# Designing a minibinder for the Lin1233 protein

Target, the Lin1233 protein: MWPNQMLEMLRNKHHTSDPFELCEILNIIVTPWNLANDTNGFYKYVRRNRFIFYNSNLSDYQVKYVVAHELGHAVLHTRLNATFTKSIHWSNLSKIEVEAHQFAVNLLLSEIELDKFETKRDICLFSGIPIEMERFINL

Starting binder, 76 residues: MSDDDEDGEISPEEFKKLLRAIIEGYLEGKISLKEFREAFKPLLRAESKPESSTYYDIIREVFDDIGEEQEKQEKQ

The site lies mainly on the target's strands, where Ile29, Trp33, Phe42, Val46, Phe51 and Phe53 form a hydrophobic surface. Around it are the target's charged Glu24, Lys44 and Arg47 and a loop that includes Asn34, Leu35, Ala36 and Thr39.

The binder covers this surface with three helices. Its Phe15, Leu19, Phe40, Leu44 and Ile59 gather around target Trp33, its Tyr26, Leu33 and Phe36 meet target Ile29, and its Leu27 and Phe63 share target Val46 and Phe51. All structures and binding outcomes here come from a prediction model, not from measurement. Each mutant is made from and compared with the reference, the best design up to that point.

## The Val46 and Phe51 patch and its rim

The first mutant pairs L27I with F63Y and scores far below the starting design, which stays the reference. In that design, binder Leu27 on helix 1 rests against target Val46, Arg47, Asn49 and Phe51, while binder Phe63 on helix 3 covers target Lys44, Val46, Phe51 and Phe53. The mutant cannot be placed reliably on the target. Branching near the backbone or a hydroxyl in a hydrophobic spot could each spoil the fit, but their effects are not separated here.

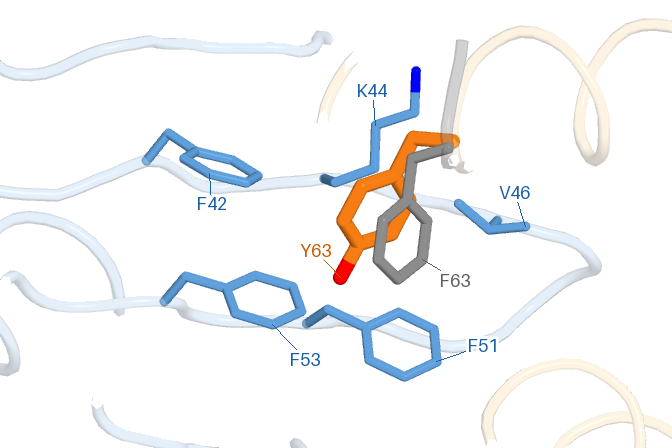
F63Y, with the old side chain in gray, the new one in orange, and target Phe42, Lys44, Val46, Phe51 and Phe53 in blue. These views use one predicted model apiece and draw its polar contacts as dashes; the text goes by what most predictions agree on, which may be fewer bonds.

R60F, on helix 3, is predicted to be neutral and is not kept. The arginine only grazes target Thr39, Phe42, Lys44 and Thr83, whereas the phenylalanine settles against Phe42 and Lys44. Extra hydrophobic contact at this spot apparently adds little.

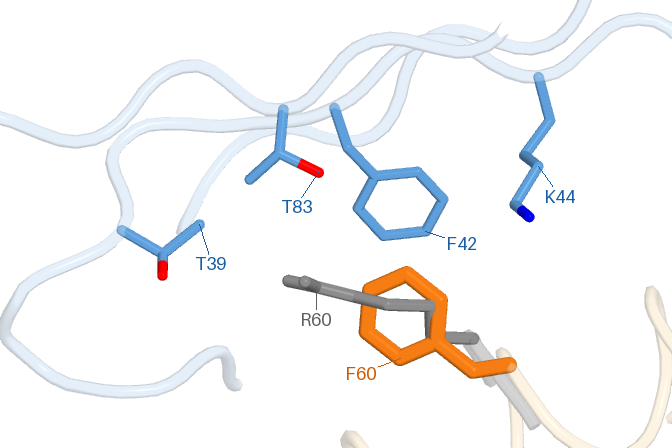
R60F beside target Thr39, Phe42, Lys44 and Thr83.

G67D, farther along helix 3, scores above the reference and replaces it. The glycine has no stable partner, but the aspartate forms a salt bridge with target Lys44, which gives up its bridge to binder Asp64. Binder Arg60 also gains contact with target Phe42, and binder Phe40 loses target Phe53. Position 67 may be the better place from which to reach the lysine, and replacing a flexible glycine may also steady the helix.

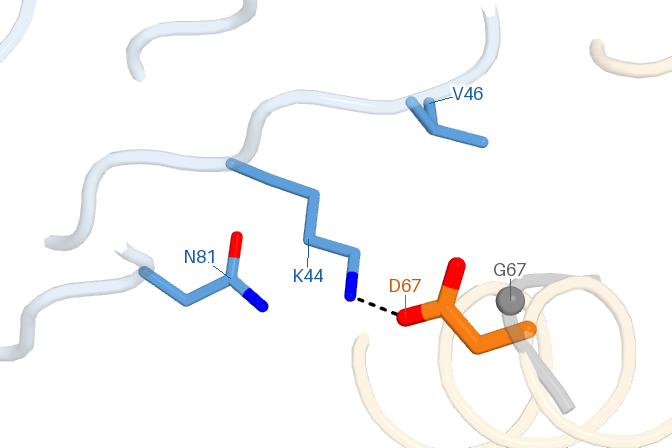
G67D with target Lys44, Val46 and Asn81.

Together, E24I and Y26A on helix 1 are predicted to be strongly deleterious and are dropped. In the reference, binder Glu24 pairs with target Arg47 and binder Tyr26 lies against target Ile29. Removing both the charge and the ring leaves no dependable model of the complex, and either loss could be responsible.

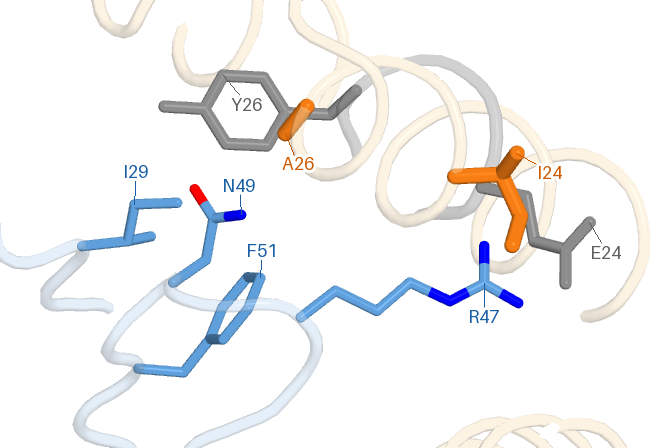
E24I and Y26A near target Ile29, Arg47, Asn49 and Phe51.

## Target Trp33 and the adjoining loop

The mutant carrying Y55Q and I59L, both on helix 3, scores above the reference, and both edits are carried forward. Where the tyrosine hardly reaches target Trp33, binder Gln55 lies against Trp33 and Asn34, with a backbone hydrogen bond to the former and a hydrogen bond to the latter. Binder Leu59 keeps the isoleucine's partners, target Trp33, Phe42 and Phe53.

On helix 2, binder Phe36, Phe40 and Leu43 pick up target Phe51, Phe53 and Trp33 respectively, while binder Glu47 loses contacts with Trp33 and Asn34. The glutamine's hydrogen bonds are a plausible source of the gain, but so is the leucine's shape.

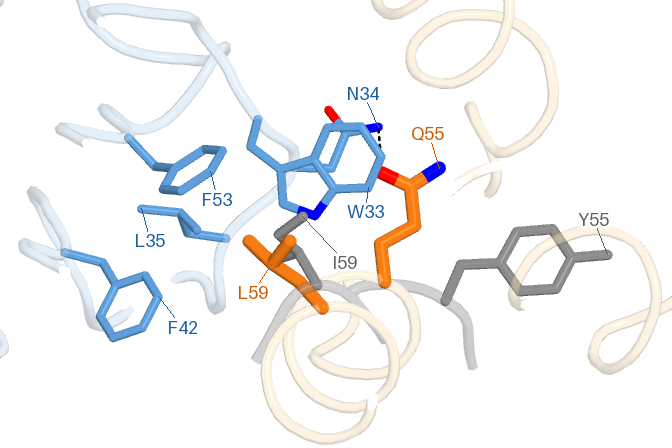
Y55Q and I59L with target Trp33, Asn34, Leu35, Phe42 and Phe53.

L59F is predicted to be deleterious, so the leucine stays. The ring touches the same target Trp33, Phe42 and Phe53, but binder Gln55 loses its hold on Trp33 and binder Tyr56 loses Phe42. Binder Arg20 also comes close to the like charge of target Arg47. The larger side chain seems to fit at its neighbors' expense.

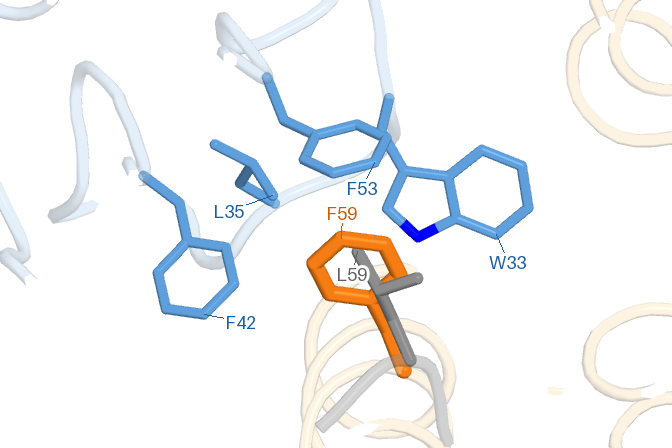
L59F among target Trp33, Leu35, Phe42 and Phe53.

Y56H, on helix 3, is predicted to be beneficial and enters the reference. The tyrosine lies against target Leu35 and Phe42. The histidine keeps Leu35, reaches target Ala36 and Thr39, and hydrogen bonds to the Ala36 backbone. A smaller polar ring probably suits this loop, whose backbone offers it a partner, and the gain comes even though binder Phe63 loses touch with target Phe42.

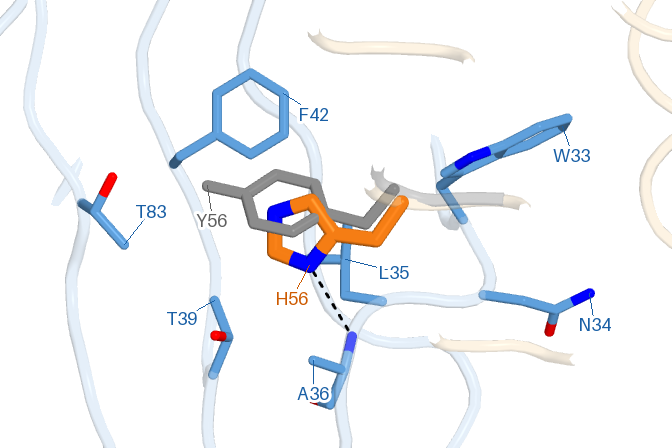
Y56H with target residues including Leu35, Ala36, Thr39 and Phe42.

With L44A on helix 2, the design scores below the reference and is set aside. The leucine covers target Pro32 and Trp33 and makes a backbone hydrogen bond to target Asn34, while the alanine retains only Trp33. Binder His56 also loses target Thr39 and its bond to Ala36, which suggests that the leucine helps seat the binder along the loop.

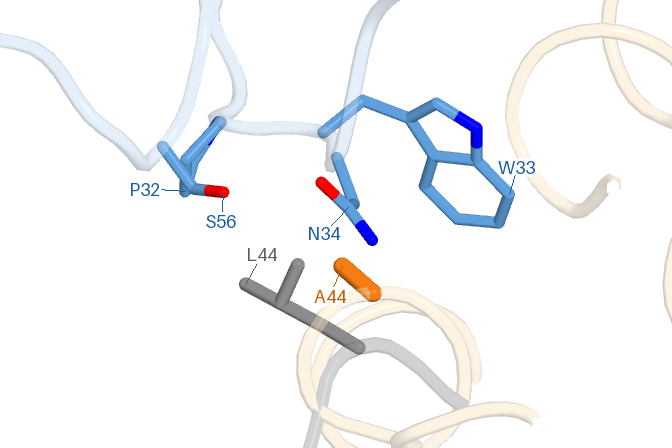
L44A beside target Pro32, Trp33, Asn34 and Ser56.

## Across the target's strands

F63L scores about level with the reference, which keeps its phenylalanine. The leucine holds target Lys44 and Phe53 and trades Val46 and Phe51 for Phe42. Nearby, binder Ile66 reaches target Val46, binder Arg60 meets target Phe42, and binder Asp64 bridges to target Lys44. A sizeable aliphatic side chain appears to suffice here, perhaps because the neighbors compensate.

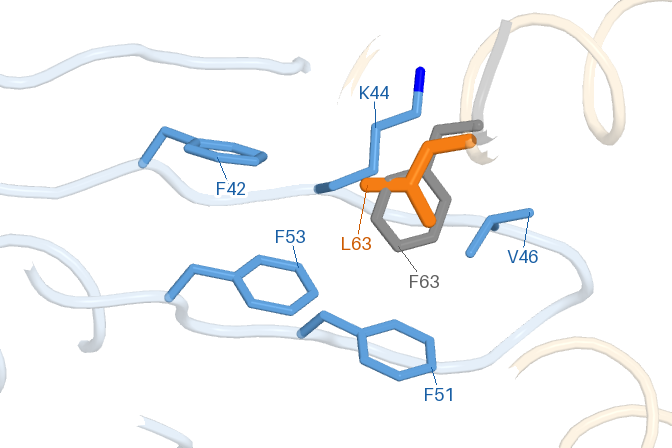
F63L against target Phe42, Lys44, Val46, Phe51 and Phe53.

Combining Y26M on helix 1 with S52Y on helix 3 is predicted to be deleterious, and neither is kept. The methionine still meets target Ile29, as the tyrosine does. At binder position 52, the serine's contact with target Asn34 disappears and the new ring finds no lasting partner. That loss may matter, although a poorer fit of the methionine cannot be excluded.

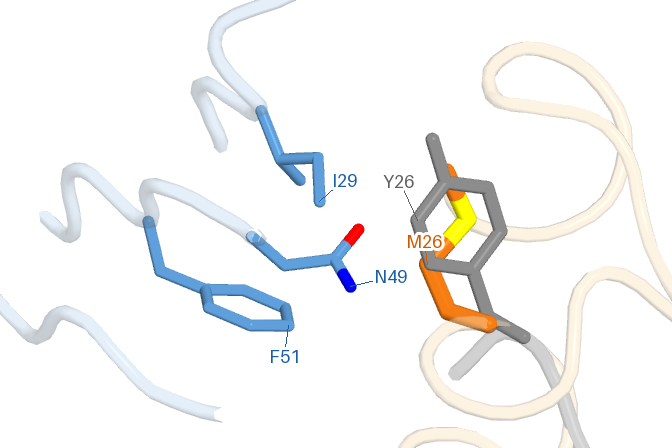
Y26M near target Ile29, Asn49 and Phe51.

L44K scores below the reference and is discarded. The lysine preserves contact with target Pro32 and Trp33 but, like the alanine, loses the backbone hydrogen bond to target Asn34. Reach alone seems insufficient, and leucine's branched, uncharged shape may position the backbone better.

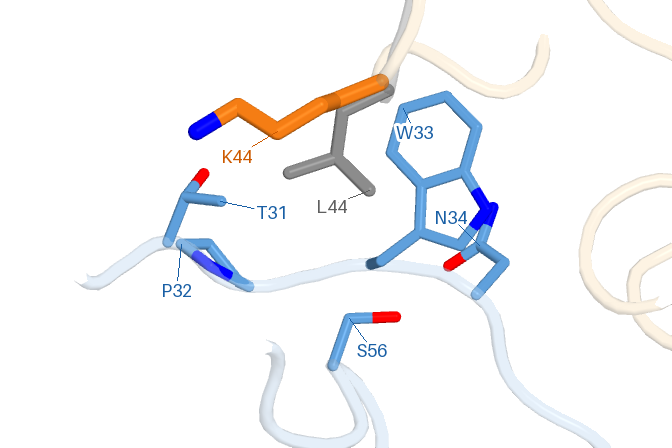
L44K with target Thr31, Pro32, Trp33, Asn34 and Ser56.

A mutant with F40I on helix 2 and L59P on helix 3 scores far below the reference and goes no further. The isoleucine keeps target Trp33 but loses the phenylalanine's contacts with Thr31 and Phe53. The proline retains target Trp33, Phe42 and Phe53 and adds Leu35, yet the backbone hydrogen bonds of binder Leu44 and Gln55 to the target vanish. Proline lacks the amide hydrogen a helix relies on, so distortion is a reasonable guess, though neither edit is tested alone.

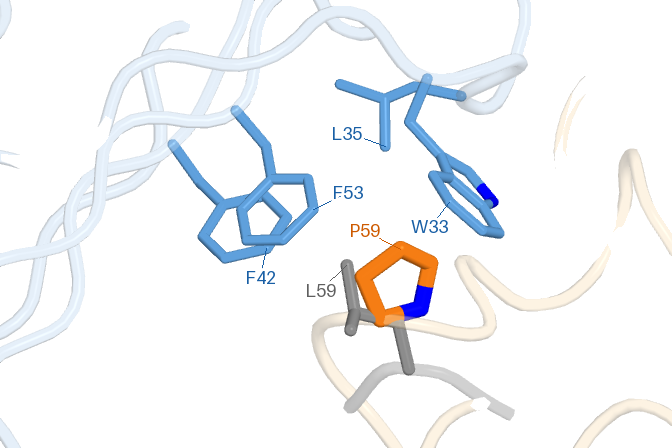
L59P among target Trp33, Leu35, Phe42 and Phe53.

L19Y on helix 1 with F36V on helix 2 is predicted to be highly deleterious, and the reference stands. There, binder Leu19 touches target Trp33 and binder Phe36 spans target Ile29 and Phe51. The mutant has no trustworthy bound arrangement, so crowding at the tryptophan and a gap over Ile29 remain only possibilities.

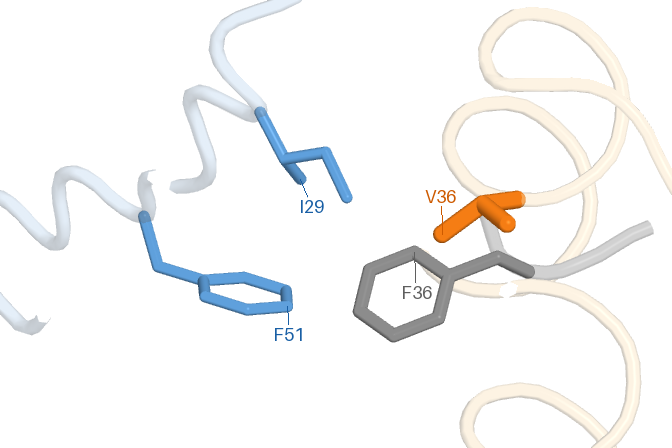
F36V beside target Ile29 and Phe51.

F63E alone scores far below the reference and is not adopted. The phenylalanine covers target Lys44, Val46, Phe51 and Phe53, and with glutamate the binder's placement becomes uncertain. Burying a carboxylate on this hydrophobic patch probably costs more than the nearby lysine could repay.

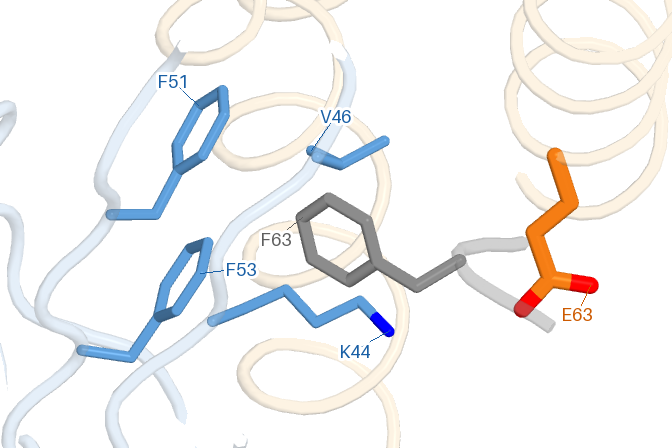
F63E, laid onto the earlier design's pose, with target Lys44, Val46, Phe51 and Phe53.

L44A returns alongside F63V, a pair predicted to be strongly deleterious and not retained. The alanine again holds only target Trp33, and the valine keeps target Lys44 and Phe53 but misses Val46 and Phe51. Binder Leu27, Phe36 and Phe40 also lose target Val46, Phe51 and Phe53 respectively. Since L44A alone costs less against the same reference, the valine appears to add harm, perhaps by being too short for the patch.

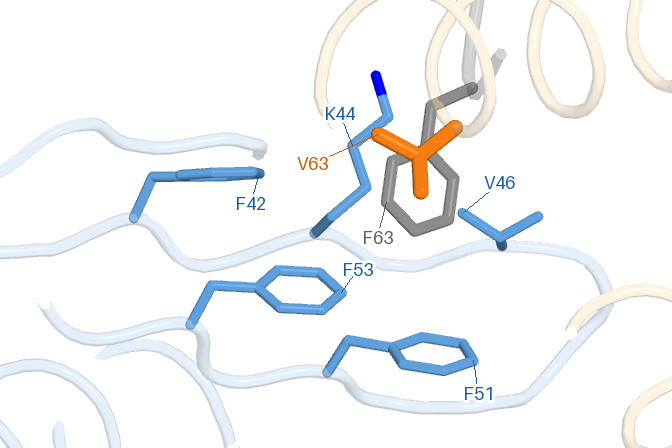
F63V against target Phe42, Lys44, Val46, Phe51 and Phe53.

F40M on helix 2 and E71Y on helix 3 together score above the reference and are carried forward. The methionine keeps target Trp33 while giving up Thr31 and Phe53, and binder Phe63 regains target Phe42. Neither glutamate nor tyrosine at binder position 71 engages the target consistently. The contacts do not explain the gain or show which edit supplies it.

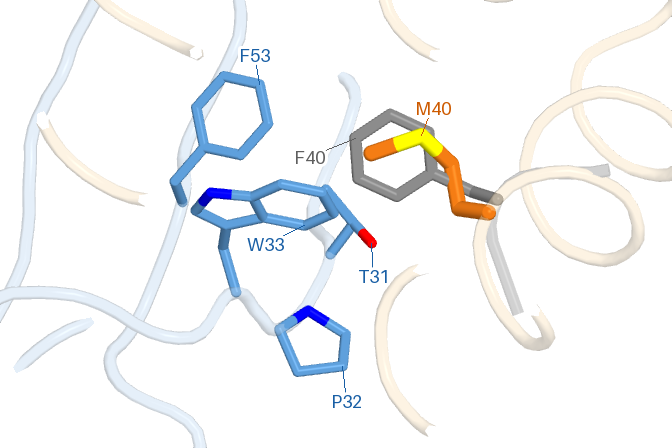
F40M with target Thr31, Pro32, Trp33 and Phe53.

## The binder's helix 1 and N-terminus

L27A is predicted to be deleterious, and the leucine is retained. Its side chain lies against target Val46, Arg47, Asn49 and Phe51, whereas the alanine offers only a backbone hydrogen bond to Asn49. Binder Ile23 and Tyr26 gain target Phe51, and binder Glu28 pairs with target Arg47, but these apparently cannot make up for the missing hydrophobic bulk.

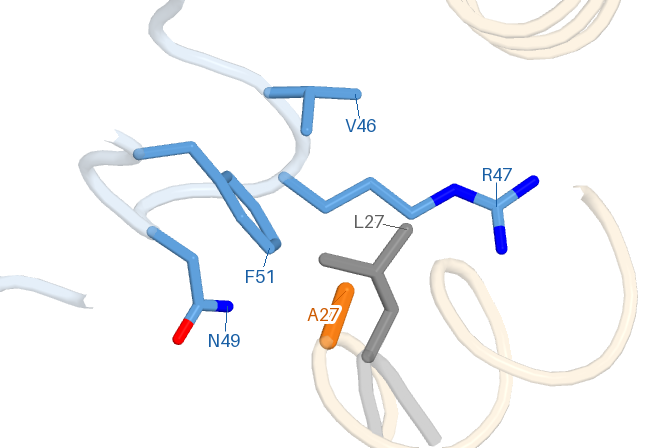
L27A near target Val46, Arg47, Asn49 and Phe51.

M1S, at the binder's N-terminus, is predicted to be neutral and is not taken up. Neither residue makes lasting contact with the target. The salt bridge between binder Glu24 and target Arg47 is absent in this mutant, a hint that it may be dispensable.

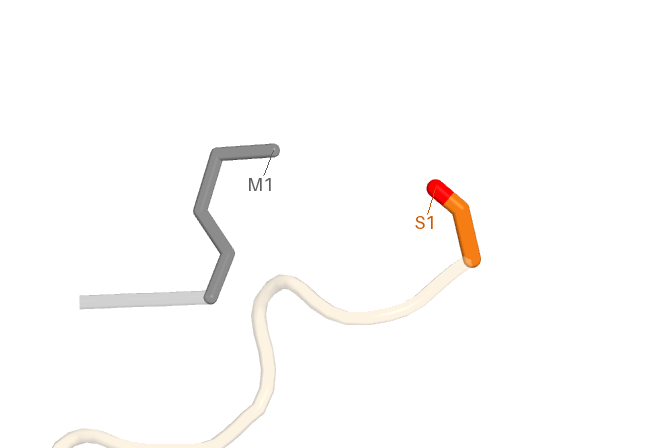
M1S, with the old binder laid onto the new pose and no target residue close enough to draw.

## The whole interface

The best design carries F40M, Y55Q, Y56H, I59L, G67D and E71Y. It scores far above the starting design, and its interface is predicted with confidence.

Final binder: MSDDDEDGEISPEEFKKLLRAIIEGYLEGKISLKEFREAMKPLLRAESKPESSTQHDILREVFDDIDEEQYKQEKQ

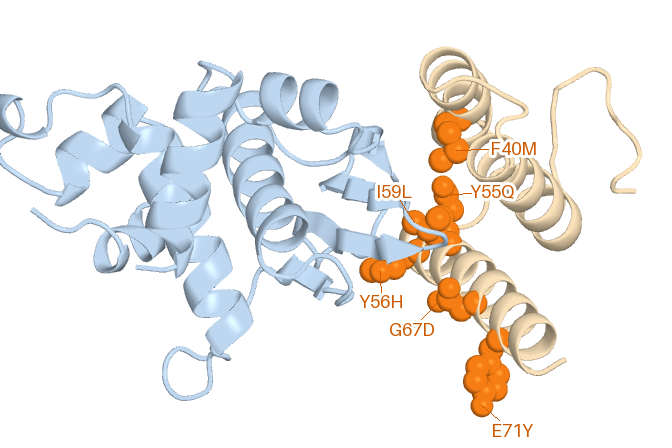
The final complex, with the target in pale blue, the binder in pale orange and the side chains that differ from the start as orange spheres.

The predictions favor well-fitted hydrophobic side chains over the target's strands. Single edits support leucine at binder position 27 against target Val46 and Phe51, at 44 against target Pro32 and Trp33, and at 59 among target Trp33, Phe42 and Phe53. Binder position 63 calls for a large nonpolar residue, with phenylalanine and leucine about equal. Binder Leu19, Tyr26, Phe36, Met40 and Ser52 are reasonable to keep, though the evidence for them comes only from paired edits.

At the rim, the predictions favor polar side chains with specific partners: binder His56 for the backbone of target Ala36, binder Asp67 for target Lys44 and, alongside Leu59, binder Gln55 for target Trp33 and Asn34. They disfavor alanine at binder position 27, alanine or lysine at 44, phenylalanine and probably proline at 59, and glutamate and probably valine at 63.